A glutamate on the first helix of the target is the most distinctive feature of this site: a negative charge set in a mostly helical surface, which three residues of the starting binder meet at once. The target is a luciferase domain-containing protein from an Acidobacteriota bacterium, and the binder is a nanobody. Structures and outcomes alike are computed, not measured: each verdict reflects how a structure prediction model scores the variant's interface, and whether any design truly binds is unknown.

Target sequence: MRNQIQQIQKEVISWNGVTSSPHRFGGIEFRFGDAEIGHLHLGGTLDIPFPISVRKQLLEEGLVEPHHYVPNSGWVTFRAAADNVPRALWLLQLSYLRYALKATRKLEPSGGPRTAALRQVFSELVRLVPRDTEAKEQPA

Starting nanobody: QVQLVESGGALVQPGGSLRLSCAASGFPFSLRIMRWYRQAPGKEREWVAGMMIVTGSTSYEDSVKGRFTISRDDARNTVYLQMNSLKPEDTAVYYCNVALRYDYWGQGTQVTVSS

Predicted structure:
């Protein structure tokens, strides 16, 4: 059984407001309130919903694949493996932060410090996705 | 350039405590999830703990939960791992990790738990 699935589950359910439930064929679905932030299949296939503009950027940079069943939606696919679990979690963080930001805006309509911090992080992650660094790959 | 520098590893008795530090530079610290991993001789590197810096959310592998605590000092761009009730099976090289486009790792700090 893959320890990568356990790490992804434990990290993601630690995020404020996130719950998990079974997904078909033994997979795991992650939710923030009524919104699904992504699901993970036993084989390591991770499916994540994004706004169309964010999906387009992720696809253009080669970071994700289009979802086979809903290729013209906000959904993308990423194949988690032993050597890329942190990237899988980074993608899930991006999905989580857009929903967390929506929820925080409802609680702080005039823009409190928590809303401002989350907006900054989300904007930087979206802006820097393709150009985070051009650093050389480090040995694993 | 991205740098992660671990420190604080030592030889300790079973039941003892130790605090590891990871000084981070070369990236926006508050935008990231910082993680601790460990690797015992002859074993695969395993995840130990993580923190989403902007929210302070923390998570732990089952065998360390309740004994280890990840924390941070945002002013120093540093994460910590407080390790209590140490056991011989906690013996490993401990690595700090951040994921940007690629995984970045420090050089590691040795923790040895032995009587």
């Amino acid at each position: 059984m893959r320890n990568q699935i356990q790490q992804i589950q434990k990290e993601v359910i630690s995020w404020n407001g996130v719950t998990s439930s079974p997904h078909r064929f033994g997979g795991i679905e992650f939710r923030f309130g009524d919104a699904e932030i992504g699901h993970l299949h036993l084989g390591g296939t991770l499916d994540i919903p994004f706004p169309i503009s964010v999906r387009k950027q992720l696809l253009e940079e080669g970071l994700v694949e289009p979802h086979h069943y809903v290729p013209n939606s906000g959904w993308v696919t990423f194949r988690a493996a032993a050597d890329n679990v942190p990237r899988a979690l980074w993608l899930l963080q991006l999905s989580y932060l857009r929903y967390a930001l929506k929820a925080t805006r409802k609680l702080e309509p005039s823009g409190g410090p928590r809303t401002a911090a989350l907006r900054q992080v989300f904007s930087e992650l979206v802006r820097l996705v393709p150009r985070d660094t051009e650093a050389k790959e480090q040995p694993a | 350039q991205v740098q992660l520098v671990e420190s604080g590893g030592a030889l300790v008795q079973p039941g003892g405590s130790l605090r590891l530090s990871c000084a981070a530079s070369g990236f926006p610290f508050s935008l990231r999830i910082m993680r601790w991993y460990r690797q015992a001789p002859g074993k695969e590197r395993e995840w130990v703990a993580g923190m989403m810096i902007v929210t302070g959310s923390t998570s732990y592998e089952d065998s360390v939960k309740g004994r280890f605590t990840i924390s941070r000092d945002d002013a120093r761009n540093t994460v910590y791992l407080q390790m209590n009730s140490l056991k011989p099976e906690d013996t490993a090289v401990y690595y700090c990790n951040v994921a940007l486009r690629y995984d970045y790792w420090g050089q590691g700090t040795q923790v040895t738990v032995s009587s």

Numbering runs sequentially along each chain, not by an antibody scheme. The glutamate is the target's E11. In the starting model, the binder's R35 (CDR1) forms a salt bridge with it, W47 (framework) hydrogen-bonds to it, and S59 (CDR2) rests against it. Nearby, the binder's D62 pairs with the target's K10, and M52 (CDR2) covers W15, Q93 and Y96. V54 (CDR2) meets the greasy pair L118 and V121, which L31 (CDR1) also borders. CDR3 lies across P86 and R87. This design is the first parent, and each candidate is compared with the parent of its moment.

## Candidate 1: L100N and R101E

The replacements L100N and R101E fall side by side in CDR3. Together they are predicted to weaken binding greatly, so the parent stays. In the parent, L100 packs against the target's D132, while the backbone of R101 hydrogen-bonds to R87. The model finds no trustworthy placement for the new pair, so no new contacts can be read. R101E reverses a charge, which may contribute, but the parent's contacts do not settle the cause.

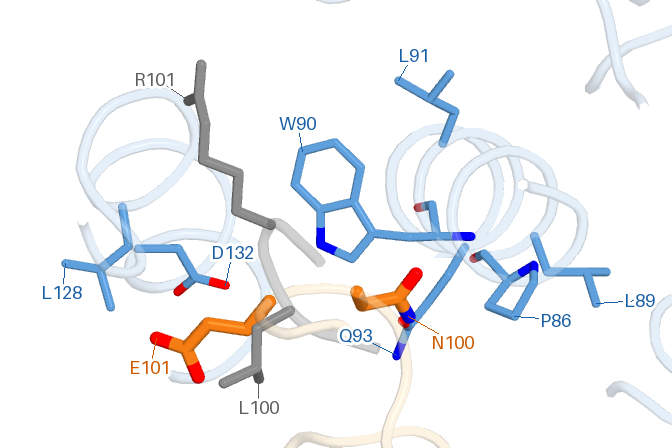
L100N and R101E, with the old side chains gray, the new ones orange and the target's P86, L89, W90, L91, Q93, L128 and D132 blue, laid onto the parent's pose. Only one of the repeated predictions is pictured each time, with dashes for its possible hydrogen bonds; the discussion ignores those that don't recur across predictions.

## Candidate 2: S30H, S59D and Y102F

Three loops change here, through S30H in CDR1, S59D in CDR2 and Y102F in CDR3. The candidate is far inferior by the score and is not carried forward. S30 only grazes V121 in the parent and Y102 makes slight contacts with R87, A135 and E137, but S59 sits directly against E11. A likely factor is that D59 brings a second negative charge to that glutamate. With three replacements and an unreliable pose, the share of each remains open.

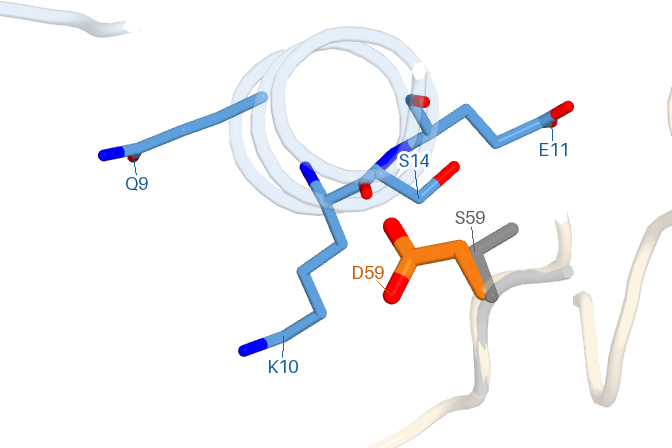
S59D beside the target's Q9, K10, E11 and S14, laid onto the parent's pose.

## Candidate 3: L100K and R101L

L100K and R101L return to the same two CDR3 positions with different chemistry. The pair is predicted to bind much worse than the parent, which is kept. K100 would offer a positive charge where L100 lies against the target's D132, yet the model cannot place the loop with confidence. One reading is that position 101 needs its arginine, since both E101 and L101 remove the positive charge, but position 100 changes each time too.

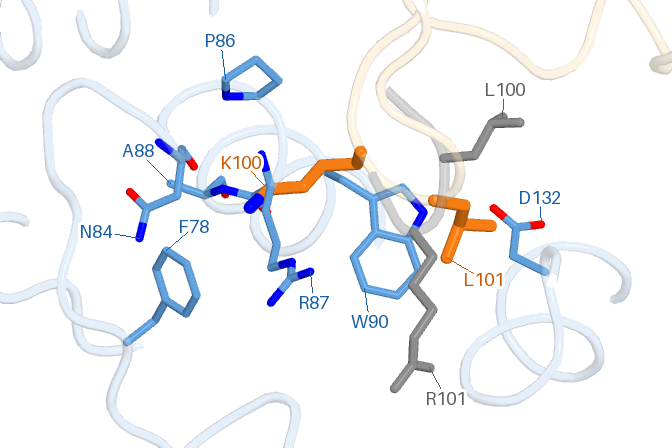
L100K and R101L near the target's F78, N84, P86, R87, A88, W90 and D132, laid onto the parent's pose.

## Candidate 4: R32K, R35M and T58D

This candidate combines R32K and R35M in CDR1 with T58D in CDR2. By the score it is inferior by a wide margin, and the parent stands. R32 pairs with D132, and K32 would keep that positive charge. R35 pairs with E11 while also packing on P86 and L89; M35 could still pack but cannot answer the glutamate's charge, probably a serious loss. T58 holds S14 through its backbone. The new pose is too uncertain to separate the three effects.

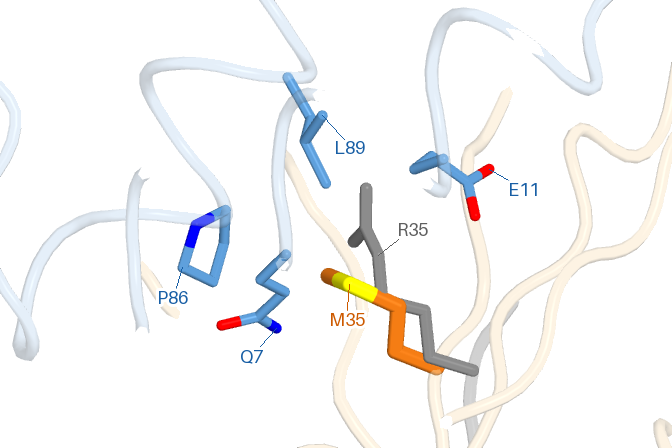
R35M facing the target's Q7, E11, P86 and L89.

## Candidate 5: S57V and R101P

S57V swaps a small polar residue of CDR2 for a greasy one, and R101P puts a proline in CDR3. The model predicts a large loss of binding, so neither is kept. S57 lies against the target's W15, a surface that V57 might also suit. P101, like E101 and L101 before it, lacks arginine's long, charged side chain, which may again matter. No reliable pose emerges to test either idea.

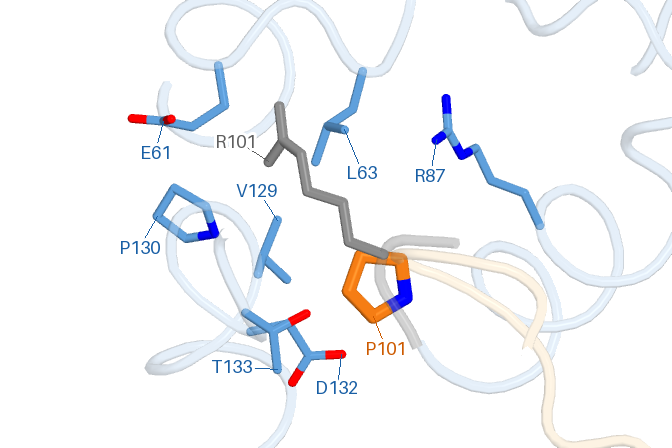
R101P near the target's E61, L63, R87, V129, P130, D132 and T133, laid onto the parent's pose.

## Candidate 6: S59G, D103R and Y104R

S59G trims CDR2 to a bare glycine, while D103R and Y104R place two arginines in CDR3. The combination is predicted to weaken binding strongly, and the parent is retained. S59 touches E11, D103 touches P86 and Y104 touches A135 in the parent. The replacements remove one negative charge and add two positive ones within CDR3, a swing that may disfavor the parent's arrangement. The model gives no dependable new contacts, and S59G may add to the loss.

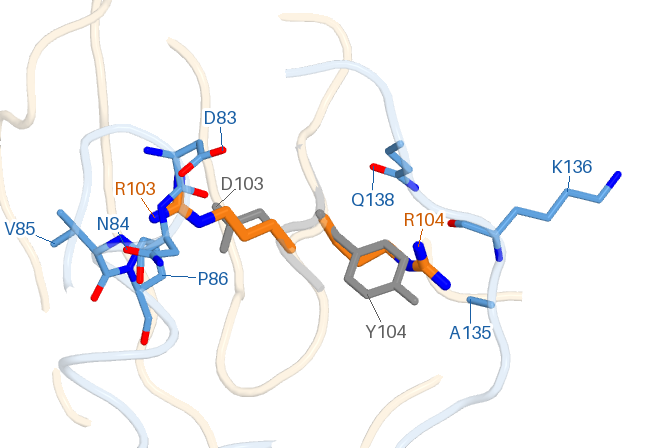
D103R and Y104R near the target's D83, N84, V85, P86, A135, K136 and Q138, laid onto the parent's pose.

## Candidate 7: S59T and Y102F

Both replacements are modest in size: S59T adds a methyl group in CDR2, and Y102F removes a hydroxyl in CDR3. The candidate is predicted to bind worse, a plain loss rather than a large one, and the parent remains. S59 sits against E11, where even a slightly larger side chain may fit less well. Y102 touches R87, A135 and E137 only lightly, so its contacts explain little. Here too the placement is unreliable.

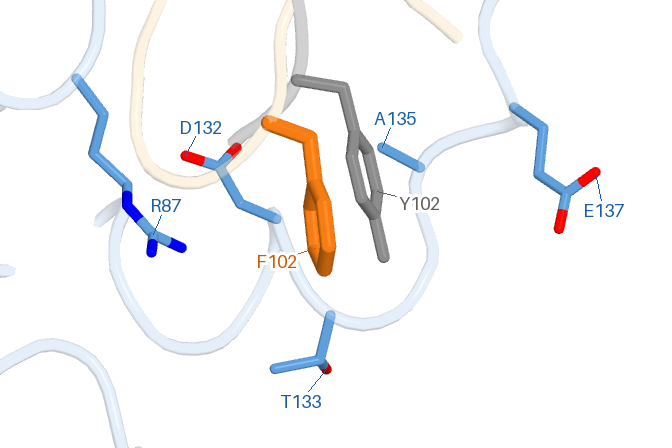
Y102F near the target's R87, D132, T133, A135 and E137.

## Candidate 8: M52L and V54Y

M52L and V54Y alter two greasy positions of CDR2. The score puts this candidate far below the parent, which carries on unchanged. M52 covers W15, Q93 and Y96, and L52 would keep much of that greasy character. V54 packs on L118 and V121; Y54 is much larger and carries a polar hydroxyl, so crowding there is a plausible cause. Without a confident pose, M52L cannot be cleared of blame.

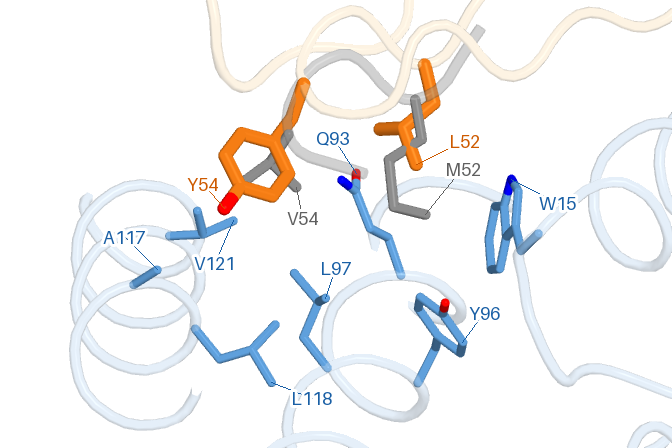
M52L and V54Y near the target's W15, Q93, Y96, L97, A117, L118 and V121.

## Candidate 9: R101L and D103S

R101L appears again, now beside D103S in CDR3. The pair is predicted to bind far worse, and the parent is unchanged. The backbone of R101 bonds to R87 in the parent, and D103 packs on P86. Both replacements discard a charge, which may deprive the loop of useful polar partners, though the parent's recorded contacts do not prove it. The new loop has no dependable position.

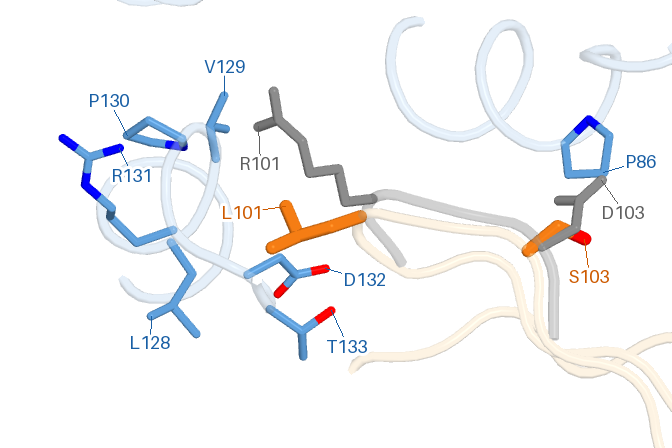
R101L and D103S near the target's P86, L128, V129, P130, R131, D132 and T133, laid onto the parent's pose.

## Candidate 10: A99P and D103G

A99P and D103G change both CDR3 residues that lean on the target's P86. Predicted binding falls sharply, so the parent keeps its place. Proline restricts the backbone and glycine loosens it, so the loop may no longer hold its shape. That is an inference, because the modelled pose is not trustworthy and the two effects cannot be separated.

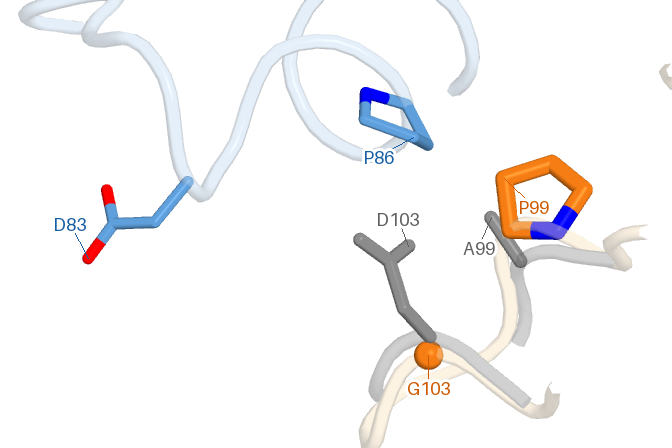
A99P and D103G beside the target's D83 and P86, laid onto the parent's pose.

## Candidate 11: V54I, T58S and Y102E

V54I and T58S are conservative changes in CDR2, while Y102E gives CDR3 a negative charge. The trio is predicted to strengthen binding and becomes the new parent. I54 keeps its hold on V121 but no longer packs on L118. S58 merely brushes S14, without the earlier backbone bond, and E102 has no lasting contact. Elsewhere, R101 gains a salt bridge with E61 and packs on L128, and I33 reaches W15. Against that, R32 loses D132, M52 loses Q93 and Y104 loses A135. The opposite charges of R101 and E61 may account for part of the gain, but no single replacement can claim it.

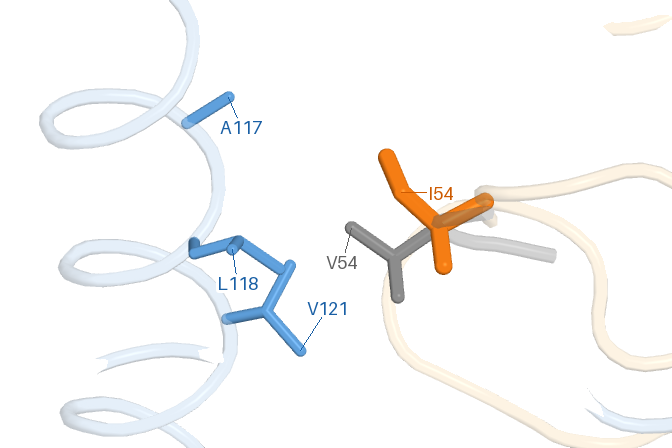
V54I near the target's A117, L118 and V121.

## Candidate 12: S30R and R32L

S30R and R32L move a positive charge two places along CDR1. The candidate is superior by the score and replaces the parent. S30 had no steady partner; R30 hydrogen-bonds to Q120 and forms a salt bridge with E124. R32 only skimmed E124 and L125, and L32 has no steady contact, so little is given up there. F27 and L100 now pack on L128, while I33 leaves W15 and R101 leaves L128. The new charge pairing at R30 is the likeliest help, although R32L came with it.

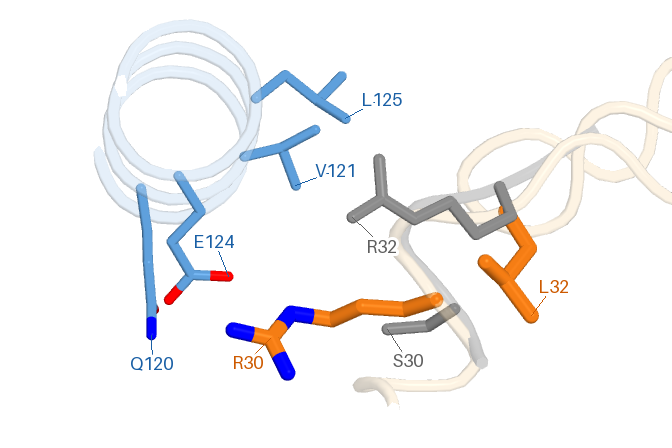
S30R and R32L near the target's Q120, V121, E124 and L125.

## Candidate 13: S58T and A99P

S58T restores the threonine of the starting design, and A99P puts proline back into CDR3. The pair is predicted to bind far worse, and the parent stays. This time the pose can be read: T58 still grazes S14 and P99 still packs on P86, so the local contacts do not explain the fall. The binder as a whole shifts, however, costing R30 its salt bridge with E124 and S57 its contact with W15. Proline's stiffness may be involved.

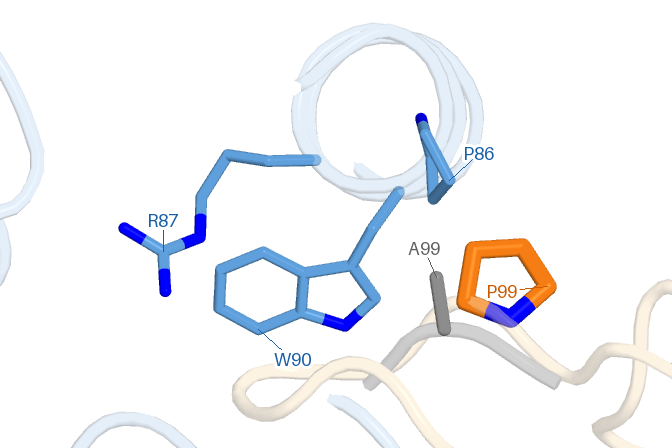
A99P near the target's P86, R87 and W90.

## Candidate 14: A99P and E102G

A99P is tried once more, joined by E102G. The result is again a large predicted loss, and neither replacement is adopted. A99 packs on P86 and E102 only grazes R87, so the parent has little direct contact to lose at 102. A stiff proline and a flexible glycine may together upset the loop, but the model supplies no firm pose to confirm it.

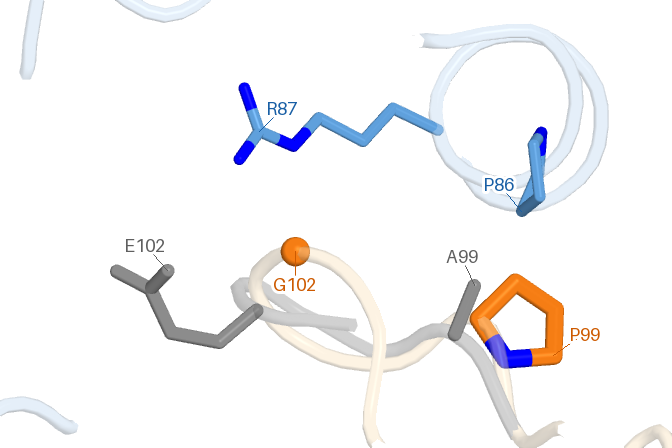
A99P and E102G beside the target's P86 and R87, laid onto the parent's pose.

## Candidate 15: L31T and S58D

L31T makes a greasy CDR1 residue smaller and more polar, and S58D adds a negative charge to CDR2. The candidate is predicted to bind far better and becomes the parent. L31 packed on V121 and E124; T31 keeps both, adds L125, and its backbone hydrogen-bonds to Q93. D58 still only brushes S14. F27 now packs on E124, while R30 gives up its salt bridge there. Threonine may suit this mixed greasy and polar patch better than leucine, but S58D could also contribute.

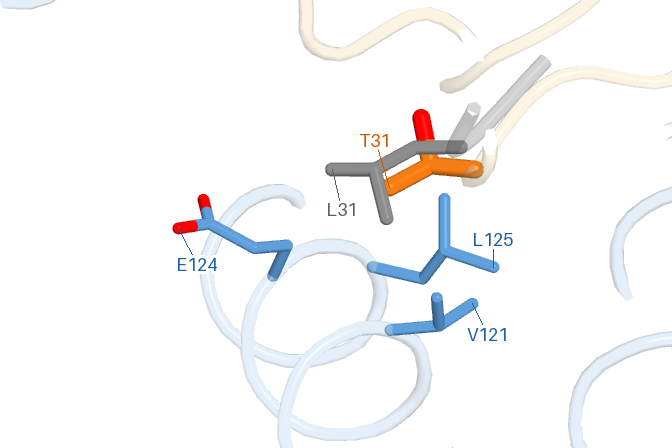
L31T near the target's V121, E124 and L125.

## The best design and what the target wants

The last candidate is the best of the series, far superior to the starting design by the score. It carries S30R, L31T, R32L, V54I, T58D and Y102E.

Final nanobody: QVQLVESGGALVQPGGSLRLSCAASGFPFRTLIMRWYRQAPGKEREWVAGMMIITGSDSYEDSVKGRFTISRDDARNTVYLQMNSLKPEDTAVYYCNVALREDYWGQGTQVTVSS

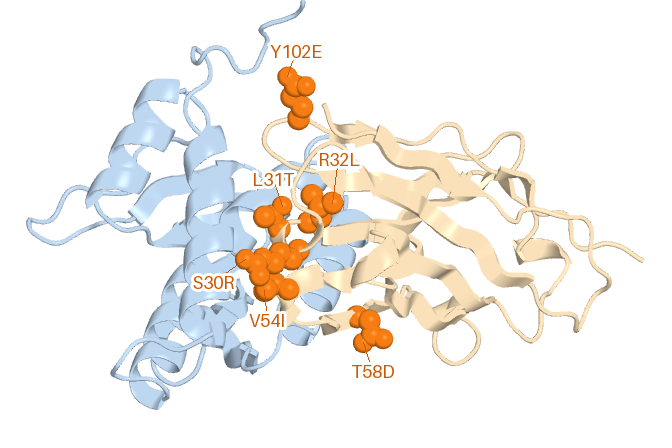
The whole final complex, with the target pale blue, the binder pale orange and the side chains that differ from the start shown as orange spheres.

The predictions favor a binder that answers this site's charges while covering its greasy patches. Around E11, the final model keeps R35 for charge, W47 for a hydrogen bond and small S59 for a close fit. All three replacements at 59 accompany losses, so a small, neutral serine looks safest, though none was tested alone. R35M also failed only in company. W47, and D62 opposite K10, were never varied.

In CDR3, R101 seems to need its long, positive side chain. In the final model it pairs with E61, packs on L63 and W90, and bonds to the backbone of V129, despite the like charge of R131 nearby. Glutamate, leucine and proline all fail there, always beside another change. D103 is likewise best left alone, since arginine, serine and glycine each accompany a large loss. A99 should stay small: proline fails with three different partners, which makes it the likelier culprit without proving it.

Along the helix bearing V121 and E124, the predictions favor a mixed surface: I54 and F27 for greasy contact, R30 to bond with Q120, and T31 between greasy and polar neighbors. Tyrosine at 54 is a poor prospect, given its size. M52 and S57 cover W15 and are best kept, though their replacements were never isolated. Position 58 is less clear, because aspartate appears in both a failed combination and the best design.